The target was a carboxymuconolactone decarboxylase from Mycobacteriaceae: MSSGDSRRDTLIRLTCGRSLSLPPLAVEVDLIEESTEADRVVAAFAEQFATDVSGIGDNQRKRLLATVGDNAFRTVTTIFIADFVPRVWAGCEALGLGRPGYVSVVEWNHESDPVDALLNGFAPAVARLRSLDPVTAEIVRLRGAAQHHCRLCKSLRDRDALDSGGSEDMYGQIEDYESAENLTEAQKSALRYVDALIWSPASIGVEVAAGVRHHFSEKQAFELTLDVMRNACNKIAVSLGADAPRVASGTDRYSIGDDGQPVYADIA

The starting binder was a nanobody: QLQLVESGGGLVQAGGSMRLSCAASGSIINDFMGWHRQAPGKQRELVAAISDDSTYYDDSVKGRFTISRDNTKNTVYLQMNSLKVEDTAVYYCARIRMFLGLDEYWGQGTQVTVSS

Structure prediction before any mutation:
């Protein structure tokens, strides 16, 4: 994070804010408006990441890797935080909620490690929340996976959700959930909110917000909002082409361990 | 406990070839796999990476190095041709898997020394 990192962070935050039509994550330095080739590559990647991560092609990925090298994972994690924290704040505001302690509100500086904070702090902490029933949490995850075209995410199933009444028949209806017979109105309300956070975070409809408040407690609505961000962490994998399916066909199952990390059935 | 074991390093004359291997103790099919190197007194740098269908090469090695993988052997390779003295470094294999968490592993490294 030495030379240009705080300038780079400012560029990323402003780019994501513009792409979302939301106030950006706060900036601490004056942005000098000189645009280097490296700046253009990073900004273009951030814009596509925020707009539709599945639209990042091989050439754009290669240009980013050539530009940031060994810092690629850190850089894309910084982009994700700048992309998704403003969405969470917009969602919380639309629902009339306070801001969660699990979403980083820490000022960006050269001393923070965004990868550790996101993937070893935030994501596992959210995974341990239990206000939402496992089936609702899983359909929310799978909707996000479909919208971001995360092949890895689509190839996985939460075991607790399957044990709690989730089914492949139900999951098959998520793509056209408004017509679904096997989804409840509470579940459909959650999915409308997922779509709003992903595609129109600056204009979350009053009726979408009312639906969530009608069917979910404040604690559940808070967890729902955090789950959308946790599930969206896999945009990092999609953007880097690291989202190959877990299995060649069908699905594999996982559980959440006591530390909030995914646990797979071990194959000896 | 997933492990990564690099092999294939050693001493080679400039202009020569060498193949590094990185054997994983488990499946690598959906991983971001990378070869990194660190020369004495320098920062570690990403040399090549492979994910699903995508490969990446640093400009300093493009056209000379080839990354590949064999998912049935859980092994990633770095074929290094037309080696130069400035390719001398410790080469590390790294694996990043991400599904709602971080799963990052590094090998202990293998020395490549290119003599003039």
């Amino acid at each position: 994070m030495s030379s240009g990192d705080s300038r780079r962070d400012t560029l990323i935050r402003l780019t994501c804010g513009r792409s979302l039509s939301l106030p950006p994550l706060a900036v601490e330095v004056d942005l000098i408006e000189e645009s280097t080739e490296a700046d253009r590559v990073v900004a273009a990647f951030a814009e596509q990441f925020a707009t539709d991560v599945s639209g990042i092609g091989d050439n754009q990925r290669k240009r980013l890797l050539a530009t940031v090298g060994d810092n690629a994972f850190r850089t894309v994690t910084t982009i994700f935080i700048a992309d998704f924290v403003p969405r969470v704040w917009a969602g919380c505001e639309a629902l009339g909620l306070g801001r969660p302690g699990y979403v980083s509100v820490v000022e960006w500086n050269h001393e923070s490690d965004p990868v550790d904070a996101l993937l070893n702090g935030f994501a596992p902490a959210v995974a341990r929340l239990r206000s939402l029933d496992p089936v609702t949490a899983e359909i929310v995850r799978l909707r996000g996976a479909a919208q971001h075209h995360c092949r890895l995410c689509k190839s996985l199933r939460d075991r607790d959700a399957l044990d709690s009444g989730g089914s492949e028949d139900m999951y098959g209806q998520i793509e056209d959930y408004e017509s679904a017979e096997n989804l409840t109105e509470a579940q459909k309300s959650a999915l409308r909110y997922v779509d709003a956070l992903i595609w129109s975070p600056a204009s979350i409809g009053v009726e979408v917000a009312a639906g969530v408040r009608h069917h979910f407690s404040e604690k559940q609505a808070f967890e729902l909002t955090l789950d959308v961000m946790r599930n969206a962490c896999n945009k990092i994998a999609v953007s880097l082409g690291a989202d190959a399916p877990r299995v060649a066909s069908g699905t594999d199952r996982y559980s959440i361990g006591d530390d909030g990390q995914p646990v797979y059935a071990d194959i000896a | 406990q997933l492990q990564l074991v690099e092999s294939g390093g050693g001493l080679v004359q400039a202009g020569g070839s060498m193949r590094l291997s990185c054997a994983a103790s488990g499946s690598i099919i959906n991983d971001f796999m990378g070869w990194h190197r660190q020369a004495p007194g320098k920062q570690r740098e990403l040399v090549a990476a492979i994910s699903d269908d995508s490969t990446y090469y640093d400009d300093s090695v493009k056209g000379r190095f080839t990354i590949s993988r064999d998912n049935t052997k859980n092994t990633v390779y770095l074929q290094m041709n037309s080696l130069k003295v400035e390719d001398t470094a410790v080469y590390y294999c790294a694996r990043i898997r991400m599904f709602l968490g971080l799963d990052e592993y590094w090998g202990q490294g293998t020395q490549v020394t290119v003599s003039s």

The site combined target helices with loops, including the stretch from Gly241 to Arg246. The binder's CDR1 laid Phe32 against target Leu65 and Ala242, while CDR2 hydrogen-bonded to the target backbone at Leu240 and Gly241. CDR3 covered target Phe73 and Leu119 and extended to Leu152 and Asn234. Numbering is sequential along each chain and follows no antibody scheme. All structures and binding effects were computed rather than measured.

The first trial, G101V in CDR3, left predicted affinity about unchanged. The glycine had only grazed target Leu119 and Gln261, whereas valine rested against Gln261 and Pro262. Losses elsewhere, including the hydrogen bond from binder Ser51 to target Leu240, may have offset this packing. The starting design was kept.

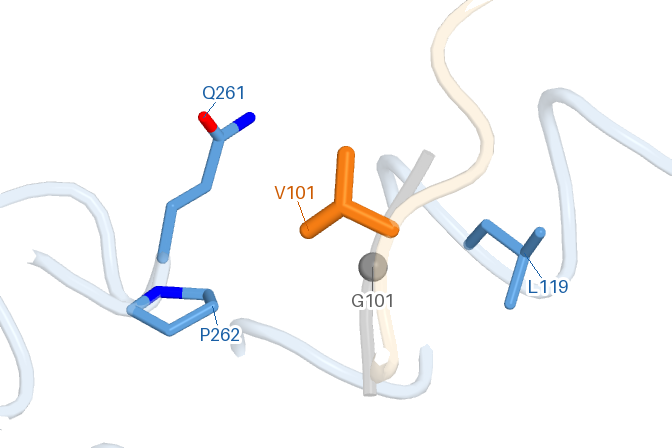
G101V is shown with the old residue in gray, the new one in orange, and target Leu119, Gln261 and Pro262 in blue. Dashes in these pictures mark polar contacts in a single prediction; a bond that most other predictions lack is treated as absent in the text.

S51G in CDR2 was predicted to weaken binding greatly. The serine had hydrogen-bonded to the backbone of target Leu240 and Gly241. Glycine has no hydroxyl and makes a loop more flexible, so an anchor may have been lost, but the variant could not be placed reliably on the target.

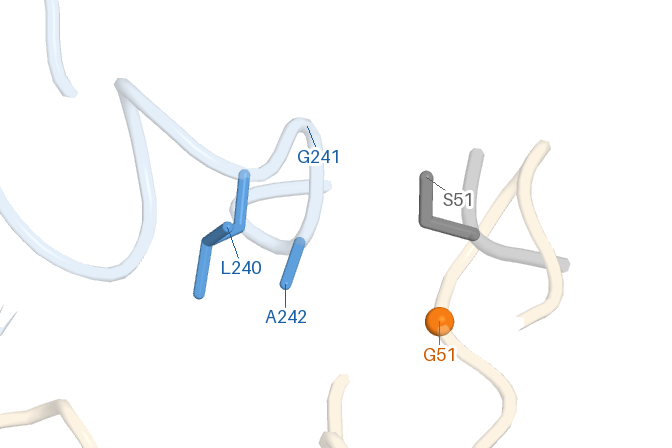
S51G is shown beside target Leu240, Gly241 and Ala242.

S51I with L102V scored below the starting design. Isoleucine made only glancing contact in place of the serine's hydrogen bonds, and the shorter valine in CDR3 gave up the leucine's packing against target Phe73 and Leu119. The salt bridge from binder Asp52 to target Arg151 also disappeared. Either mutation could have been responsible.

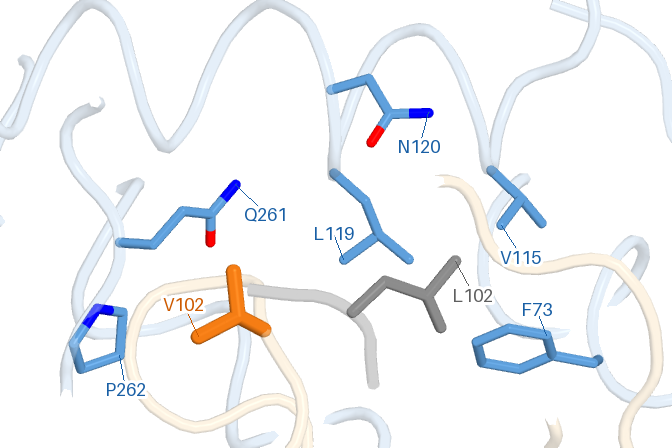
L102V is shown with target residues including Phe73, Leu119 and Gln261.

With N30S and D31Y in CDR1, predicted affinity rose sharply. Residue 30 shifted its contact from target Ala244 to Leu152, while Tyr31 brushed target Ala242 where the aspartate had found no stable partner. Binder Asp52 traded its salt bridge for packing on target Ala242 and a hydrogen bond to the backbone of Asp243, and framework Arg44 of the binder formed a salt bridge with target Asp70. The pair may have helped neighboring residues settle against the target, although neither mutation was tested alone. This became the best design so far.

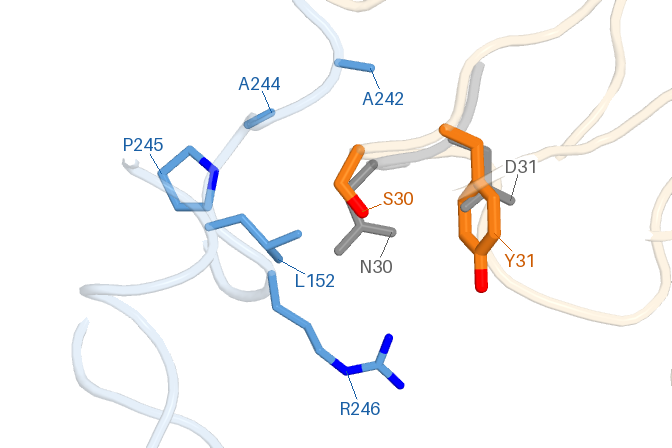
N30S and D31Y are shown near target Leu152, Ala242 and Ala244.

Y57E in CDR2 was favored over that design by the calculation. Neither tyrosine nor glutamate touched the target consistently. Binder Ser54 regained a hydrogen bond to target Asp58 that had been lost in the previous trial, but no direct contact explained the result. The mutation was carried forward.

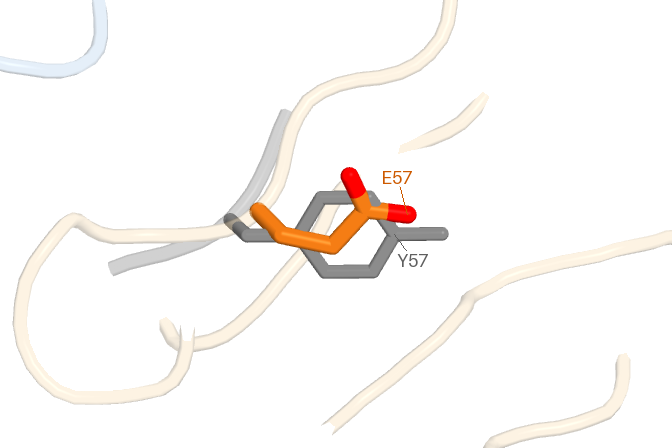
Y57E is shown with no target residue near enough to draw.

S30F made the modelled interaction much weaker. Serine had sat against target Leu152, whereas phenylalanine lay along Ala244, Pro245 and Arg246. Binder Phe32 left target Leu65, and binder Ser51 lost its hydrogen bond to target Leu240. The bulky ring probably made its own contacts at the expense of its neighbors' fit.

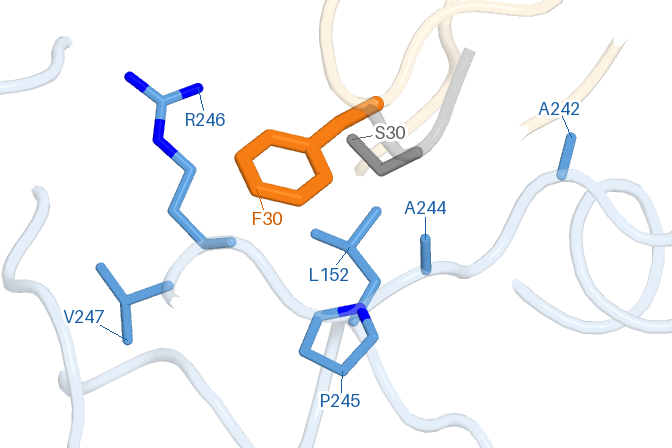
S30F is shown with target residues including Leu152, Ala244, Pro245 and Arg246.

F32Y with L100H scored about level with the best design so far. Tyr32 retained contact with target Phe73 but not Leu65. In CDR3, leucine had packed against target Arg230 and Tyr254 and bonded to Asn234 through its backbone; histidine met Arg141, Arg230 and Asn231 and hydrogen-bonded to Arg230 and Asn234. A polar residue seemed acceptable in these polar surroundings, though opposing effects could have cancelled. Neither mutation was kept.

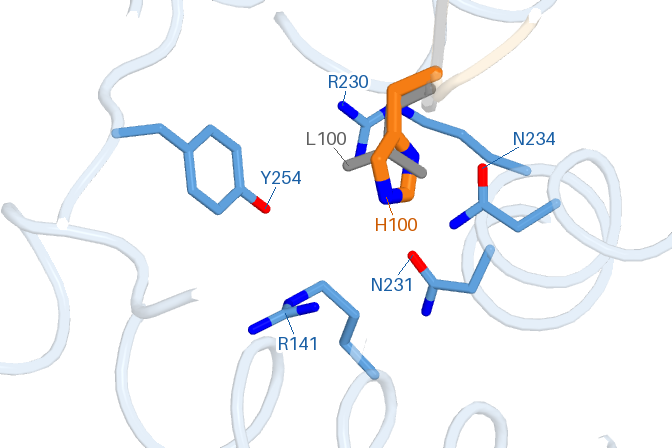
L100H is shown among target Arg141, Arg230, Asn231, Asn234 and Tyr254.

Predicted affinity fell steeply with F99L in CDR3. Phenylalanine had nestled among target Leu152, Cys153, Leu156, Asn234 and Tyr254, while leucine reached only Leu152 and Tyr264. Both side chains are hydrophobic, so this pocket probably depended on the broad, flat ring to fill it.

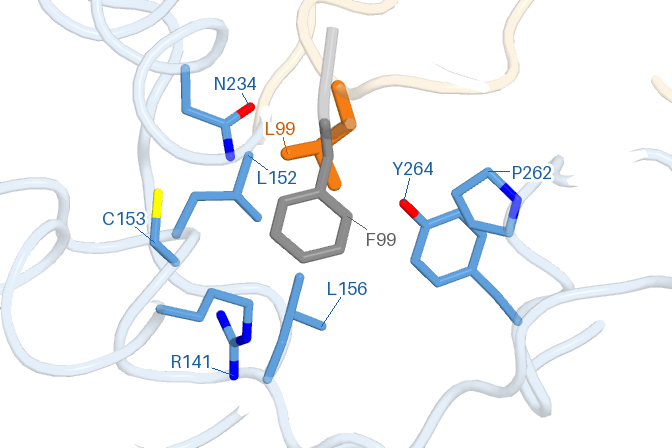
F99L is shown with target residues including Leu152, Cys153, Leu156 and Tyr264.

F99Y with L100W was disfavored by the calculation. Tyr99 kept most of the phenylalanine's partners but lost target Tyr254. Trp100 spread beyond the leucine's footprint to target Arg141, Ile256 and Pro262, and hydrogen-bonded to the Arg230 backbone instead of Asn234. The wider contact did not help, perhaps because two enlarged neighbors crowded each other.

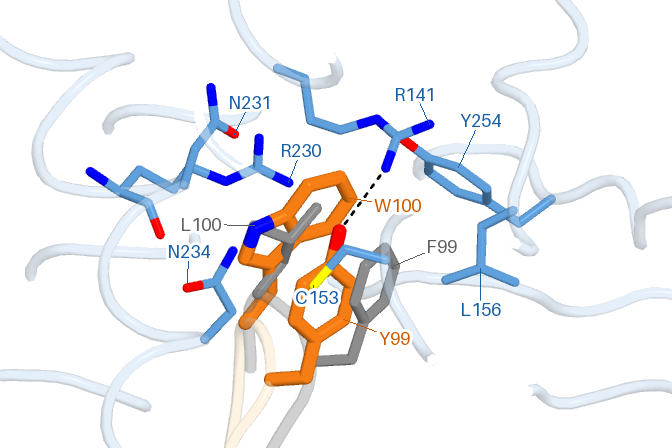
F99Y and L100W are shown near target Cys153, Leu156, Arg230, Asn234 and Tyr254.

F32I scored far below the best design so far. The binder's ring had spanned target Leu65 and Phe73, but isoleucine settled against Leu240 and Ala242 instead. A shorter, branched side chain apparently could not cover the hydrophobic patch on those helices.

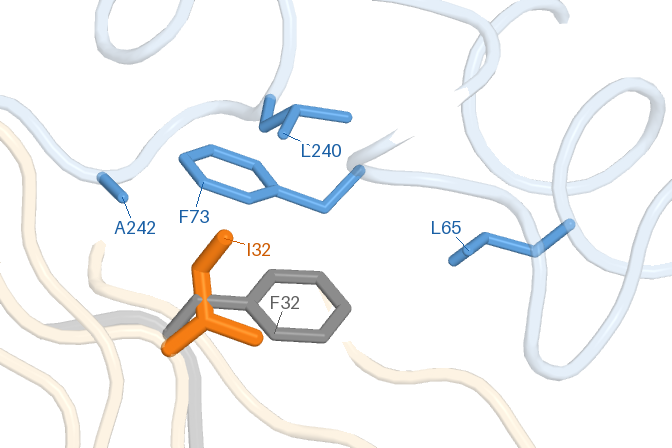
F32I is shown with target Leu65, Phe73, Leu240 and Ala242.

F32L with D52L was predicted to weaken binding severely. The first mutation removed the same ring, and the second removed a carboxylate suited to the backbone of target Asp243 and Ala244, where the aspartate had made hydrogen bonds. No trustworthy bound arrangement emerged, so the new contacts and each mutation's share remained unknown.

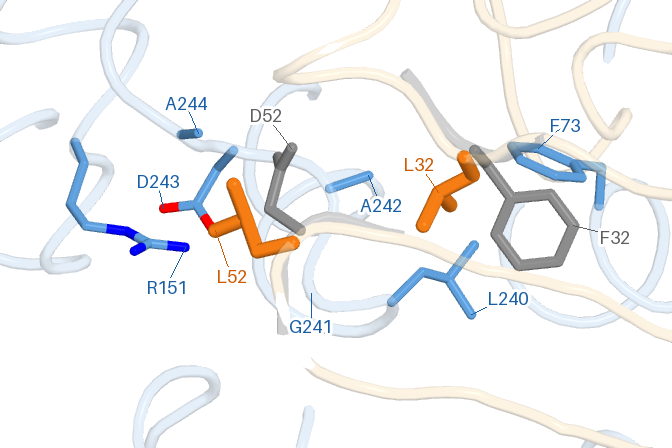
F32L and D52L are shown laid onto the earlier design's pose, near target Phe73, Arg151 and Leu240 through Ala244.

The modelled interaction got stronger with M98V and L100S in CDR3. Valine held the methionine's contacts with target Leu119 and Ile236 while releasing Phe73. Serine lost target Tyr254 but stayed against Arg230, and it added a side-chain hydrogen bond to Asn234 alongside the existing backbone one. Binder Leu102 also gained a backbone hydrogen bond to target Gln261. Smaller side chains may have let the loop seat more closely. Both mutations were carried forward, their separate contributions unresolved.

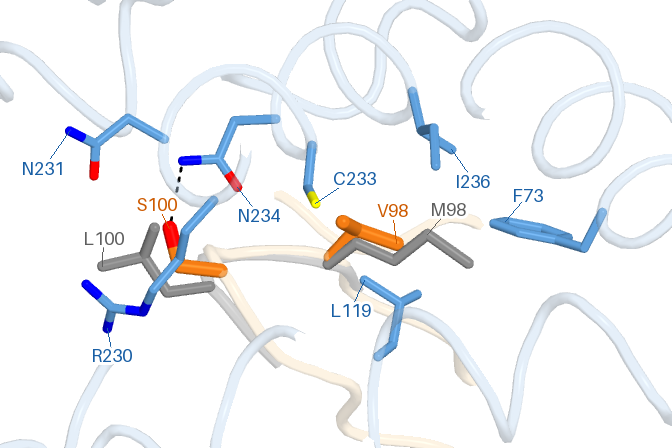
M98V and L100S are shown near target Phe73, Leu119, Arg230, Asn234 and Ile236.

F32W with L102F was heavily disfavored relative to that design. Trp32 touched the same target residues as phenylalanine had, namely Leu65, Phe73 and Leu240. Phe102 stayed on target Val115 and Leu119 but lost the leucine's contact with Asn120 and its bond to Gln261. Binder Ser100 also lost its side-chain bond to target Asn234. Extra bulk at either position may have unseated CDR3.

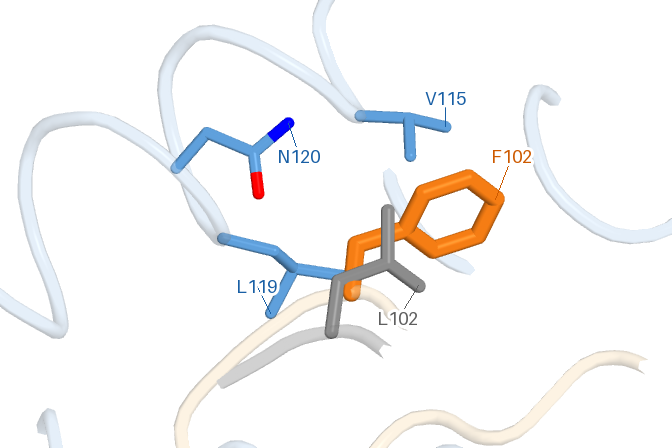
L102F is shown beside target Val115, Leu119 and Asn120.

S30G with L102Y scored below the best design so far. Glycine gave up the serine's contact with target Leu152 and merely skimmed Ala242 and Ala244. Tyrosine added target Phe73 to the leucine's partners but lacked the backbone bond to Gln261. Binder Phe32 and Phe99 lost target Phe73 and Leu152, respectively, suggesting that the pair disturbed both aromatic anchors.

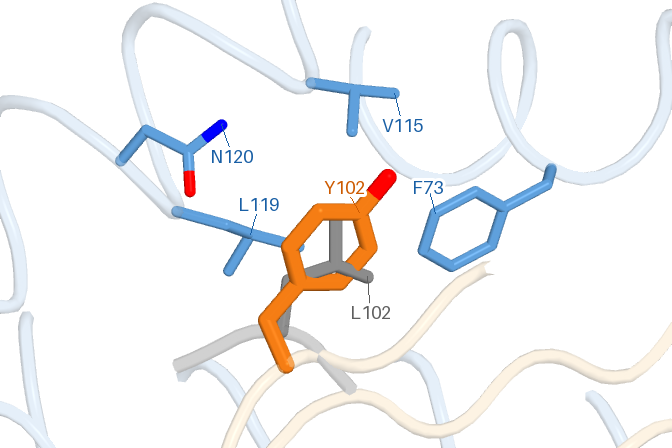
L102Y is shown with target Phe73, Val115, Leu119 and Asn120.

The best design overall carried N30S, D31Y, Y57E, M98V and L100S, and its predicted affinity was far above that of the start: QLQLVESGGGLVQAGGSMRLSCAASGSIISYFMGWHRQAPGKQRELVAAISDDSTYEDDSVKGRFTISRDNTKNTVYLQMNSLKVEDTAVYYCARIRVFSGLDEYWGQGTQVTVSS

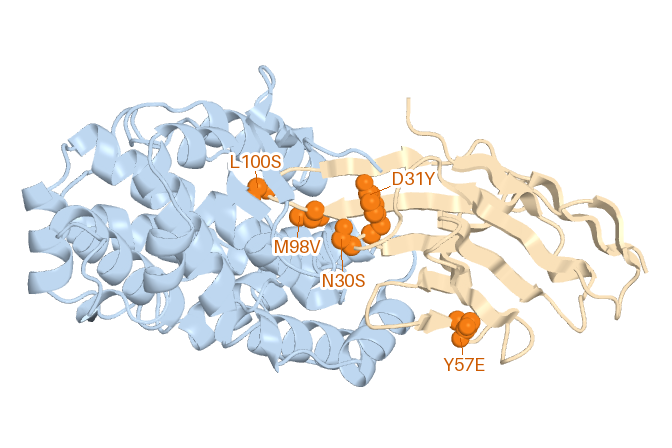
The final complex is shown with the target in pale blue, the binder in pale orange, and the side chains that differ from the start as orange spheres.

Against this target, the predictions favored a binder with two aromatic anchors: Phe32 on target Leu65 and Phe73, and Phe99 in the pocket around target Leu152, Cys153 and Leu156. They also favored polar CDR2 residues that hydrogen-bond to the target backbone from Leu240 to Ala244, with clearer evidence for binder Ser51 than for Asp52, which was never changed alone.

Around these anchors, the predictions preferred modest binder side chains, mostly on the evidence of paired mutations: serine at 30 beside Tyr31, valine at 98, serine at 100 facing target Asn234, and leucine at 102 against target Leu119. Binder Glu57 was favored without a direct contact. The changes to avoid, by the same predictions, were aliphatic replacements at 32 or 99, loss of the hydroxyl at 51, a bulky ring at 30 and, less certainly, tryptophan at 32 or 100 or an aromatic residue at 102.